Designing an antibody Fv against PqqD

The target is bacterial coenzyme PQQ synthesis protein D (PqqD): MQTERLKTLAISDSGFIFDPSSGDTFNTNDIGIQIINLLKQGKDFNDIMDQLIEDYEVTENELEADLRDYIQTLKNYHMV

The starting binder, its heavy chain (HC) and light chain (LC) each numbered sequentially: VH: QVQLQESGPGLVKPSETLSLTCTVSGFPVRKVDWHWVRQAPGKGLEWLGVIDFLGDTEYNTPFTSRLTISVDTSKNQFSLKLSSVTAADTAVYYCARESQEALDHWGQGTLVTVSS VL: EIVLTQSPDFQSVTPKEKVTITCRASQSVSDLLHWYQQKPDQSPKLLIKHASTLESGIPSRFSGSGSGTDFTLTINSLEAEDAATYYCQQSYSYPLTFGQGTKLEIK

Here is the predicted structure of the unmutated complex.
Amino acid sequence: MQTERLKTLAISDSGFIFDPSSGDTFNTNDIGIQIINLLKQGKDFNDIMDQLIEDYEVTENELEADLRDYIQTLKNYHMV
Amino acid sequence: QVQLQESGPGLVKPSETLSLTCTVSGFPVRKVDWHWVRQAPGKGLEWLGVIDFLGDTEYNTPFTSRLTISVDTSKNQFSLKLSSVTAADTAVYYCARESQEALDHWGQGTLVTVSS
Amino acid sequence: EIVLTQSPDFQSVTPKEKVTITCRASQSVSDLLHWYQQKPDQSPKLLIKHASTLESGIPSRFSGSGSGTDFTLTINSLEAEDAATYYCQQSYSYPLTFGQGTKLEIK
Repeated sequence: MQTERLKTLAISDSGFIFDPSSGDTFNTNDIGIQIINLLKQGKDFNDIMDQLIEDYEVTENELEADLRDYIQTLKNYHMV
Repeated sequence: QVQLQESGPGLVKPSETLSLTCTVSGFPVRKVDWHWVRQAPGKGLEWLGVIDFLGDTEYNTPFTSRLTISVDTSKNQFSLKLSSVTAADTAVYYCARESQEALDHWGQGTLVTVSS
Repeated sequence: EIVLTQSPDFQSVTPKEKVTITCRASQSVSDLLHWYQQKPDQSPKLLIKHASTLESGIPSRFSGSGSGTDFTLTINSLEAEDAATYYCQQSYSYPLTFGQGTKLEIK
């Protein structure tokens, strides 16, 4: 998965995201910002799972489903 | 403990389909990206393609019409099919795991010879 | 497509000497450049990732440097077991590409 486009996003602390190349916007929360930052660091799906399971009180199955859905959303916006 | 092993026929006739399977042990195939790389005898490494953890594929330009990479999560395997092969497709074929952008685990490789 | 050009193609080296192999990219790949070692009849083995990060289990005589377009793999005191072909590979964009390889032999 190619993640270099994520470095071009304008991301506010409030979770507002603007892609200057497409003009697209969307909002995310603190967890979504954390996921984007981990992807920017070159972390893979397994690394992100390990990090988030430590930081949040969720089951592995719930986190896996949510993480897949979030990254699919990024793909739909052509950000990855 | 992560181990990758290629399997499939070592001899394929011209115009037929080359089919290989990579069996992964010690790591769930659904959690990272997986690559196929080949090496013709005496030549360098050539990247063929990738299947990502969402099931999407990217193929090297010369192979976009002939190559299919797929995953079977229930068997913890991923596979390569290369159609319409010629002698130019004779090579050692490697499967590899991506971790943090690099290919950190490789199978031992399997030689596929395309010959009449 | 990003072309990686290695230098030299071949080098015969005396043990204990310092060896330098270069990789030049046709456009910037940031630090997304990785080095592999391949001994005869073996699979490639990851040595260095992200230009300079030594992979676990790789001897400290191996090091990598560079960013952008110019990268270097260094073997500080060559051992006989280091006779192999070395490849650089970029992960900045698809298609992923390898350099043509540098073959090291021991005198």

All structures and binding outcomes here are computed predictions rather than measurements.

Problem: Is a candidate with leucine in place of HC Lys31 and phenylalanine in place of HC Asp52 predicted to outperform the starting design, the initial baseline?

Solution: No, they perform alike in the prediction, and the baseline stands. HC Leu31 still rests against target Phe45 and Asn46, but the salt bridges from HC Lys31 to target Glu60 and from HC Asp52 to target Lys75 disappear. New contacts, including HC Phe52 against target Met1, may offset these losses.

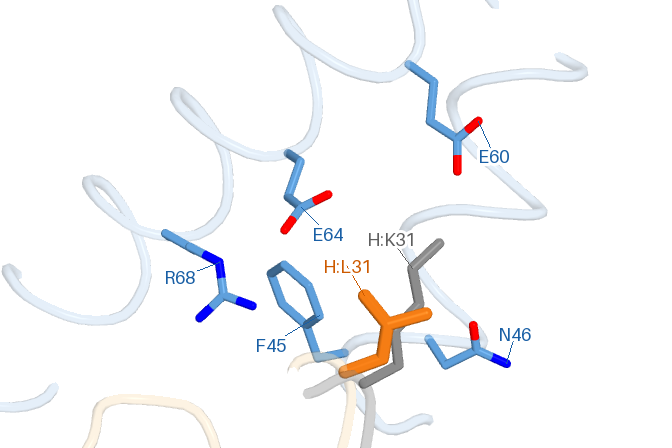
Leucine (orange) in place of HC Lys31 (gray), with target Phe45, Asn46 and Glu60 in blue. These views use one predicted model apiece and draw its polar contacts as dashes; some don't hold up in repeat predictions, and the text doesn't count them.

Problem: Is asparagine in place of HC Ser99, together with arginine in place of LC Tyr94, neutral for predicted binding?

Solution: No, the pair is predicted to be detrimental and is dropped. HC position 99 only grazes the target either way. LC Arg94 stays against target Gln2 but lacks the tyrosine's hydrogen bond to the target Met1 backbone, and HC Leu54 loses contact with target Met1 and Ile71. These losses may outweigh the contacts gained elsewhere.

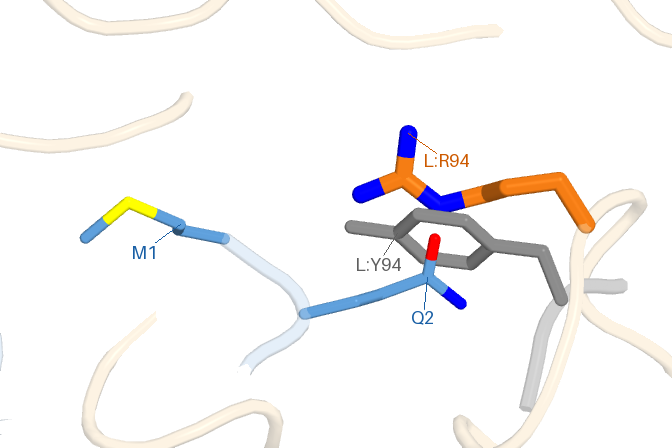
Arginine in place of LC Tyr94, with target Met1 and Gln2.

Problem: How does a candidate with proline in place of HC Asp52 and phenylalanine in place of LC Tyr94 compare with the baseline in predicted affinity?

Solution: It falls far short and is discarded. No reliable bound arrangement emerges, so its contacts are unknown. The changes remove the carboxylate that pairs with target Lys75 and the hydroxyl that presumably bonds to target Met1. Proline may also distort CDR-H2.

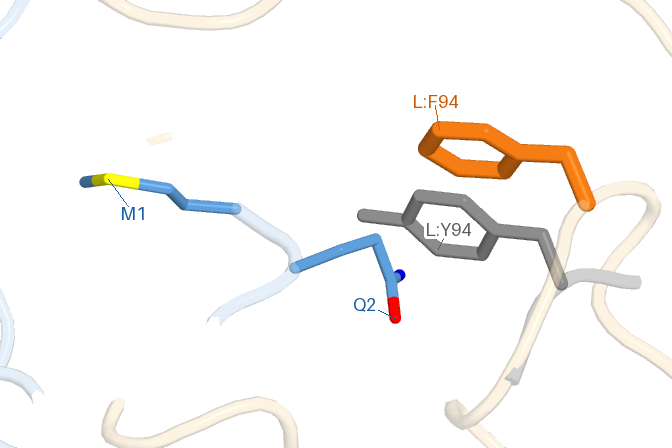
Phenylalanine in place of LC Tyr94, with target Met1 and Gln2.

Problem: With leucine in place of LC Tyr92, how does the binder compare with the baseline?

Solution: It is predicted to bind comparably, so the baseline stays. Both side chains lie against target Glu4, suggesting that this CDR-L3 contact does not need an aromatic ring.

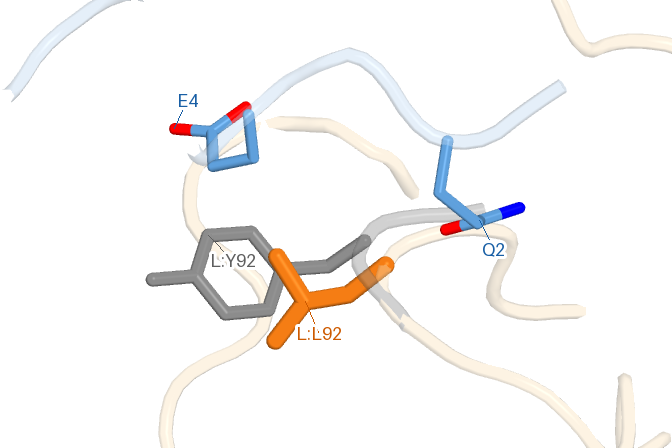
Leucine in place of LC Tyr92, with target Gln2 and Glu4.

Problem: Does a candidate with arginine in place of HC Lys31 and glutamate in place of HC Gln100 outperform the baseline in modeled binding?

Solution: Yes, it does, and both changes enter the baseline. In CDR-H1, Arg31 keeps the lysine's salt bridge to target Glu60, adds one to Glu64 and reaches Met49. Arginine's broad charged tip is well suited to spanning nearby acids. In CDR-H3, where Gln100 only brushes the surface, Glu100 forms a salt bridge with target Lys43 and a backbone hydrogen bond to Asp44, though it sits near the like charge of target Asp47. Better charge pairing plausibly explains the gain, but neither change can be credited alone.

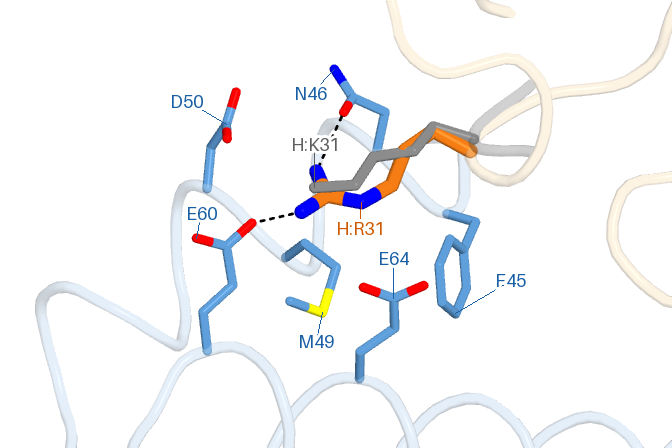
Arginine in place of HC Lys31, with target Phe45, Asn46, Met49, Glu60 and Glu64.

Problem: Is tyrosine in place of HC Asp33, combined with serine in place of HC Glu100, neutral as far as predicted binding goes?

Solution: No, it is severely detrimental, and neither change is kept. The binder cannot be placed on the target with confidence. Serine cannot form the salt bridge to target Lys43, and a bulky tyrosine may not fit where HC Asp33 bonds to the target Met1 backbone.

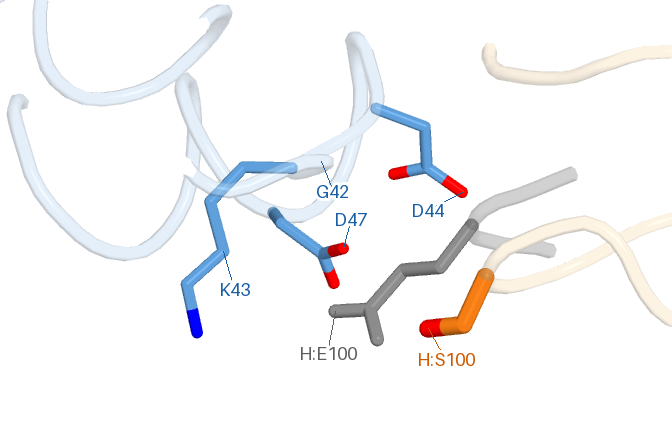
Serine in place of HC Glu100, with target Lys43, Asp44 and Asp47.

Problem: How does the expected affinity of a candidate with methionine in place of LC Ser93 compare with the baseline's?

Solution: It matches closely, and serine stays. Either residue makes only glancing contact with target Gln2, so the longer side chain seems to find nothing more to grip.

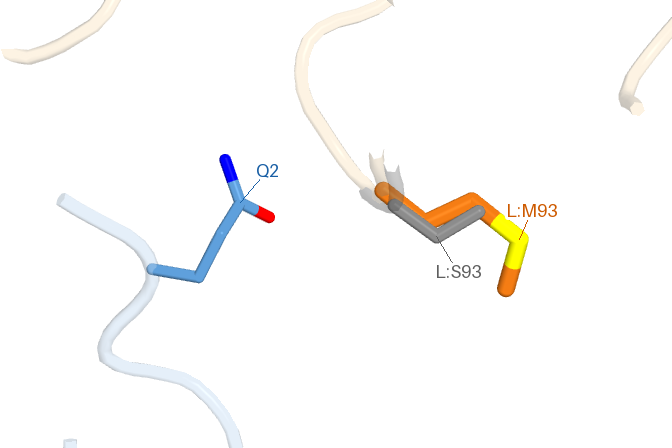
Methionine in place of LC Ser93, with target Gln2.

Problem: With glutamate in place of HC Arg31 and histidine in place of HC Asp33, how does the binder compare with the baseline?

Solution: It is predicted to bind far worse and is set aside. The modeled complex is too uncertain to read. HC Glu31 would probably be repelled by target Glu60 and Glu64, the arginine's partners, while HC His33 may disrupt the hydrogen bond to target Met1.

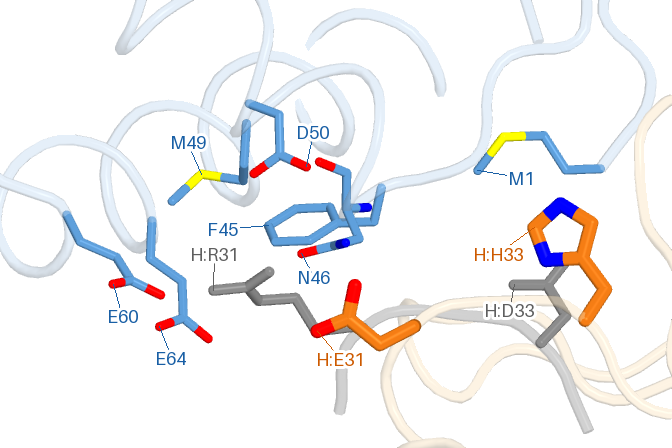
Glutamate in place of HC Arg31 and histidine in place of HC Asp33, with target Met1, Glu60 and Glu64.

Problem: Is a candidate with glutamine in place of HC Glu101 and leucine in place of LC Tyr92 expected to outperform the baseline at binding?

Solution: Yes, it comes out ahead, and both changes carry forward. HC Glu101 hardly reaches target Met1 and Thr3, whereas HC Gln101, whose amide can donate as well as accept hydrogen bonds, bonds to the Met1 backbone. LC Leu92 keeps the contact with target Glu4. Since that leucine is neutral alone on the earlier baseline, glutamine is the likelier source of the gain.

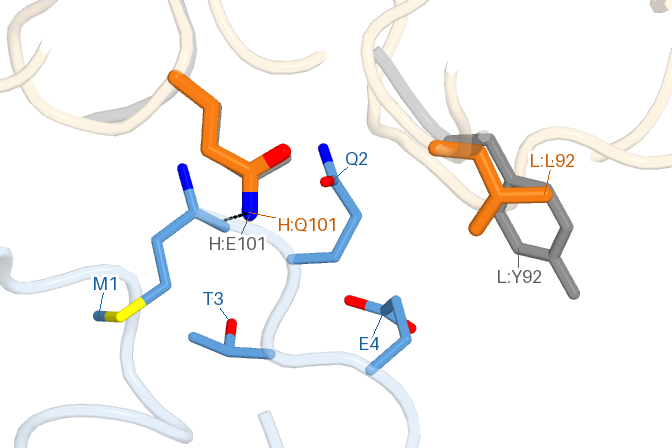
Glutamine in place of HC Glu101 and leucine in place of LC Tyr92, with target Met1 through Glu4.

Problem: Is threonine in place of HC Gln101, along with lysine in place of LC Leu92, neutral for computed binding?

Solution: No, it is detrimental, and the baseline holds. LC Lys92 turns a packing contact with target Glu4 into a salt bridge, but the shorter HC Thr101 has no stable target contact. Hydrogen bonds to target Met1 vanish both there and at HC Glu98, perhaps costing more than the bridge supplies.

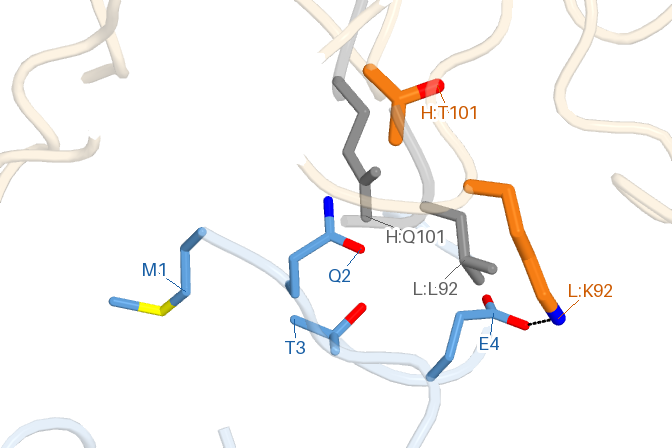
Lysine in place of LC Leu92 and threonine in place of HC Gln101, with target Met1 through Glu4.

Problem: Where does a candidate with tyrosine in place of HC Asp33 and histidine in place of HC Leu54 stand against the baseline in predicted affinity?

Solution: It falls far below and is dropped, with no trustworthy complex to inspect. The more polar histidine may fit poorly where HC Leu54 lies along target Arg68, Ile71 and Gln72. Replacing HC Asp33 again accompanies a large loss, which suggests that its bond to target Met1 matters, although no candidate isolates it.

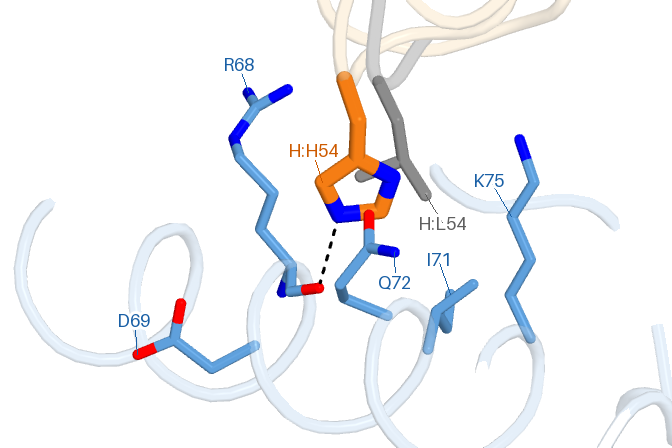
Histidine in place of HC Leu54, with target Arg68, Ile71, Gln72 and Lys75.

Problem: With lysine in place of HC Arg31 and glutamine in place of HC Glu100, how does binding compare with the baseline's?

Solution: It is predicted to be much weaker, so this return to the starting residues is rejected. HC Lys31 pairs with target Glu60 but misses Glu64 and Met49. HC Gln100 hydrogen-bonds to target Asp47 but gives up the bridge to Lys43. Charge pairing again looks important, though each position's share is unresolved.

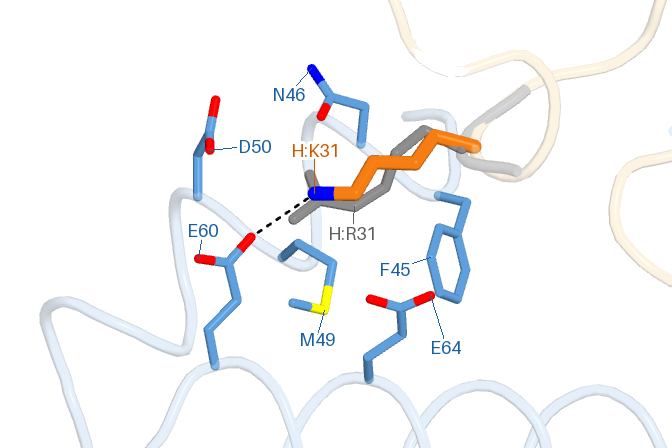
Lysine in place of HC Arg31, with target Met49, Glu60 and Glu64.

Problem: Does a candidate with leucine in place of HC Phe53 and histidine in place of HC Glu100 outperform the baseline in predicted binding?

Solution: No, they perform alike, and the baseline remains. HC Leu53 still meets target Met1, Phe45 and Arg68 but loses Ile71. HC His100 lacks the bridge to target Lys43, yet hydrogen-bonds to Asp47. Relief of the repulsion there may compensate, or the two changes may offset each other.

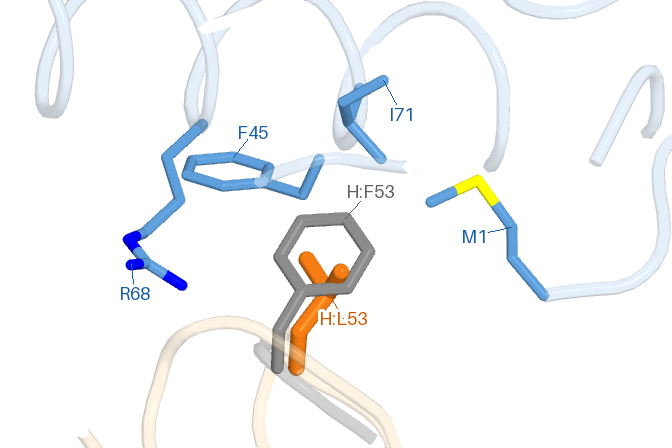
Leucine in place of HC Phe53, with target Met1, Phe45, Arg68 and Ile71.

Problem: Is asparagine in place of HC Leu54, paired with lysine in place of LC Leu32, neutral for modeled binding?

Solution: No, it is detrimental, and both leucines stay. HC Asn54 hydrogen-bonds to target Arg68 but surrenders the packing along Arg68, Ile71 and Gln72. LC Lys32 only skims target Glu4 despite their opposite charges, whereas leucine sits against it. Lost packing at either site could be responsible.

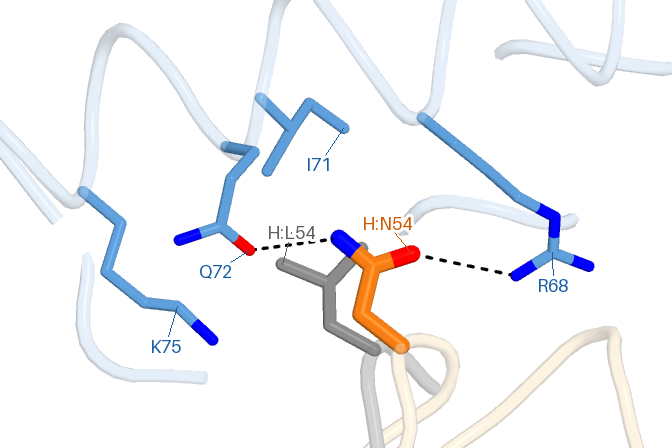
Asparagine in place of HC Leu54, with target Arg68, Ile71 and Gln72.

Problem: How does a candidate with tyrosine in place of HC Phe27 compare with the baseline in expected affinity?

Solution: It falls far short, so phenylalanine stays. Both rings rest on target Asn46, so the direct contact does not explain the drop. HC Arg31 loses packing against target Asn46 and Met49, and hydrogen bonding to target Asp44 shifts from HC Glu100 to HC Ser99. The added hydroxyl may therefore unsettle the surrounding loops.

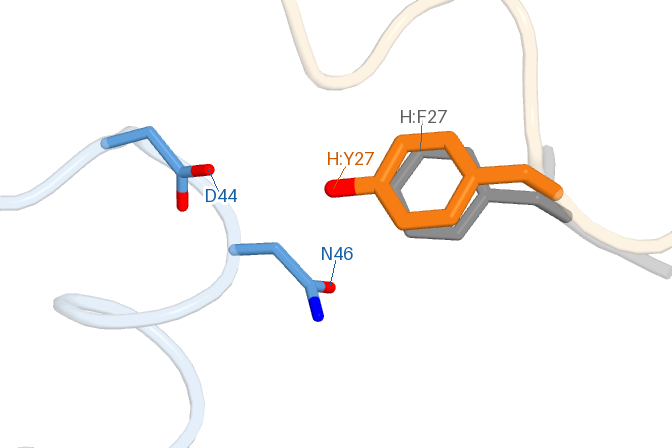
Tyrosine in place of HC Phe27, with target Asp44 and Asn46.

Problem: With valine in place of HC Phe53, how does the binder compare with the baseline?

Solution: It is predicted to bind better and becomes the baseline. HC Val53 keeps the contact with target Phe45 and the backbone hydrogen bond to Arg68, while releasing Met1 and Ile71. Backbone hydrogen bonds appear between HC Arg31 and target Asn46 and between LC Leu92 and target Gln2. The smaller side chain may let the other loops settle more closely.

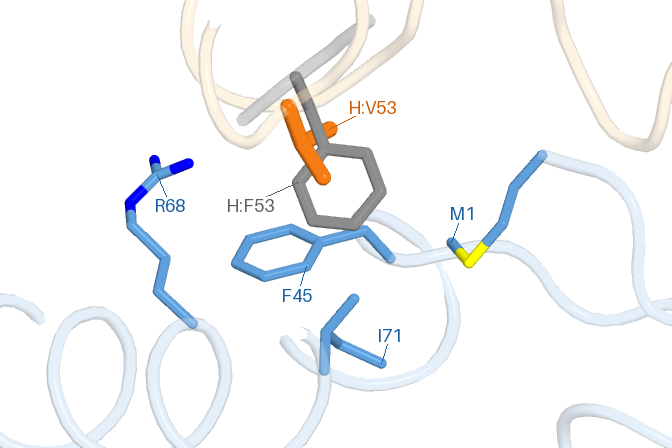
Valine in place of HC Phe53, with target Met1, Phe45, Arg68 and Ile71.

The best design overall carries HC Arg31, Val53, Glu100 and Gln101, plus LC Leu92. It is predicted to bind far better than the start, with a confidently modeled interface: VH: QVQLQESGPGLVKPSETLSLTCTVSGFPVRRVDWHWVRQAPGKGLEWLGVIDVLGDTEYNTPFTSRLTISVDTSKNQFSLKLSSVTAADTAVYYCARESEQALDHWGQGTLVTVSS VL: EIVLTQSPDFQSVTPKEKVTITCRASQSVSDLLHWYQQKPDQSPKLLIKHASTLESGIPSRFSGSGSGTDFTLTINSLEAEDAATYYCQQSLSYPLTFGQGTKLEIK

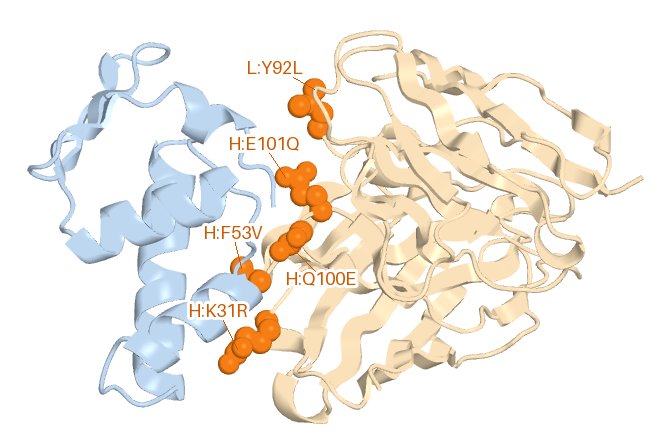
The final complex, with the target in pale blue, the binder in pale orange and side chains that differ from the start as orange spheres.

Against PqqD, the predictions favor charges matched to each patch. Arginine at HC 31 reaches target Asp50, Glu60 and Glu64 in the final model, supported by HC Arg30. HC Asp52 and Asp56 pair with target Lys75, and HC Glu100 with target Lys43, although paired changes can remove the charge at HC 52 or 100 without a net loss. Target Met1 and Gln2 call for hydrogen-bonding partners, notably HC Asp33, Glu98 and Gln101 and LC Tyr94.

For packing, the predictions favor phenylalanine at HC 27, a compact valine at HC 53 and leucine at HC 54, while LC 92 and 93 allow some variation. They argue against tyrosine at HC 27 and, less certainly because the evidence comes from paired changes, against an acid at HC 31, bulky rings at HC 33, proline at HC 52, polar residues at HC 54, a short side chain at HC 101 and the loss of LC Tyr94.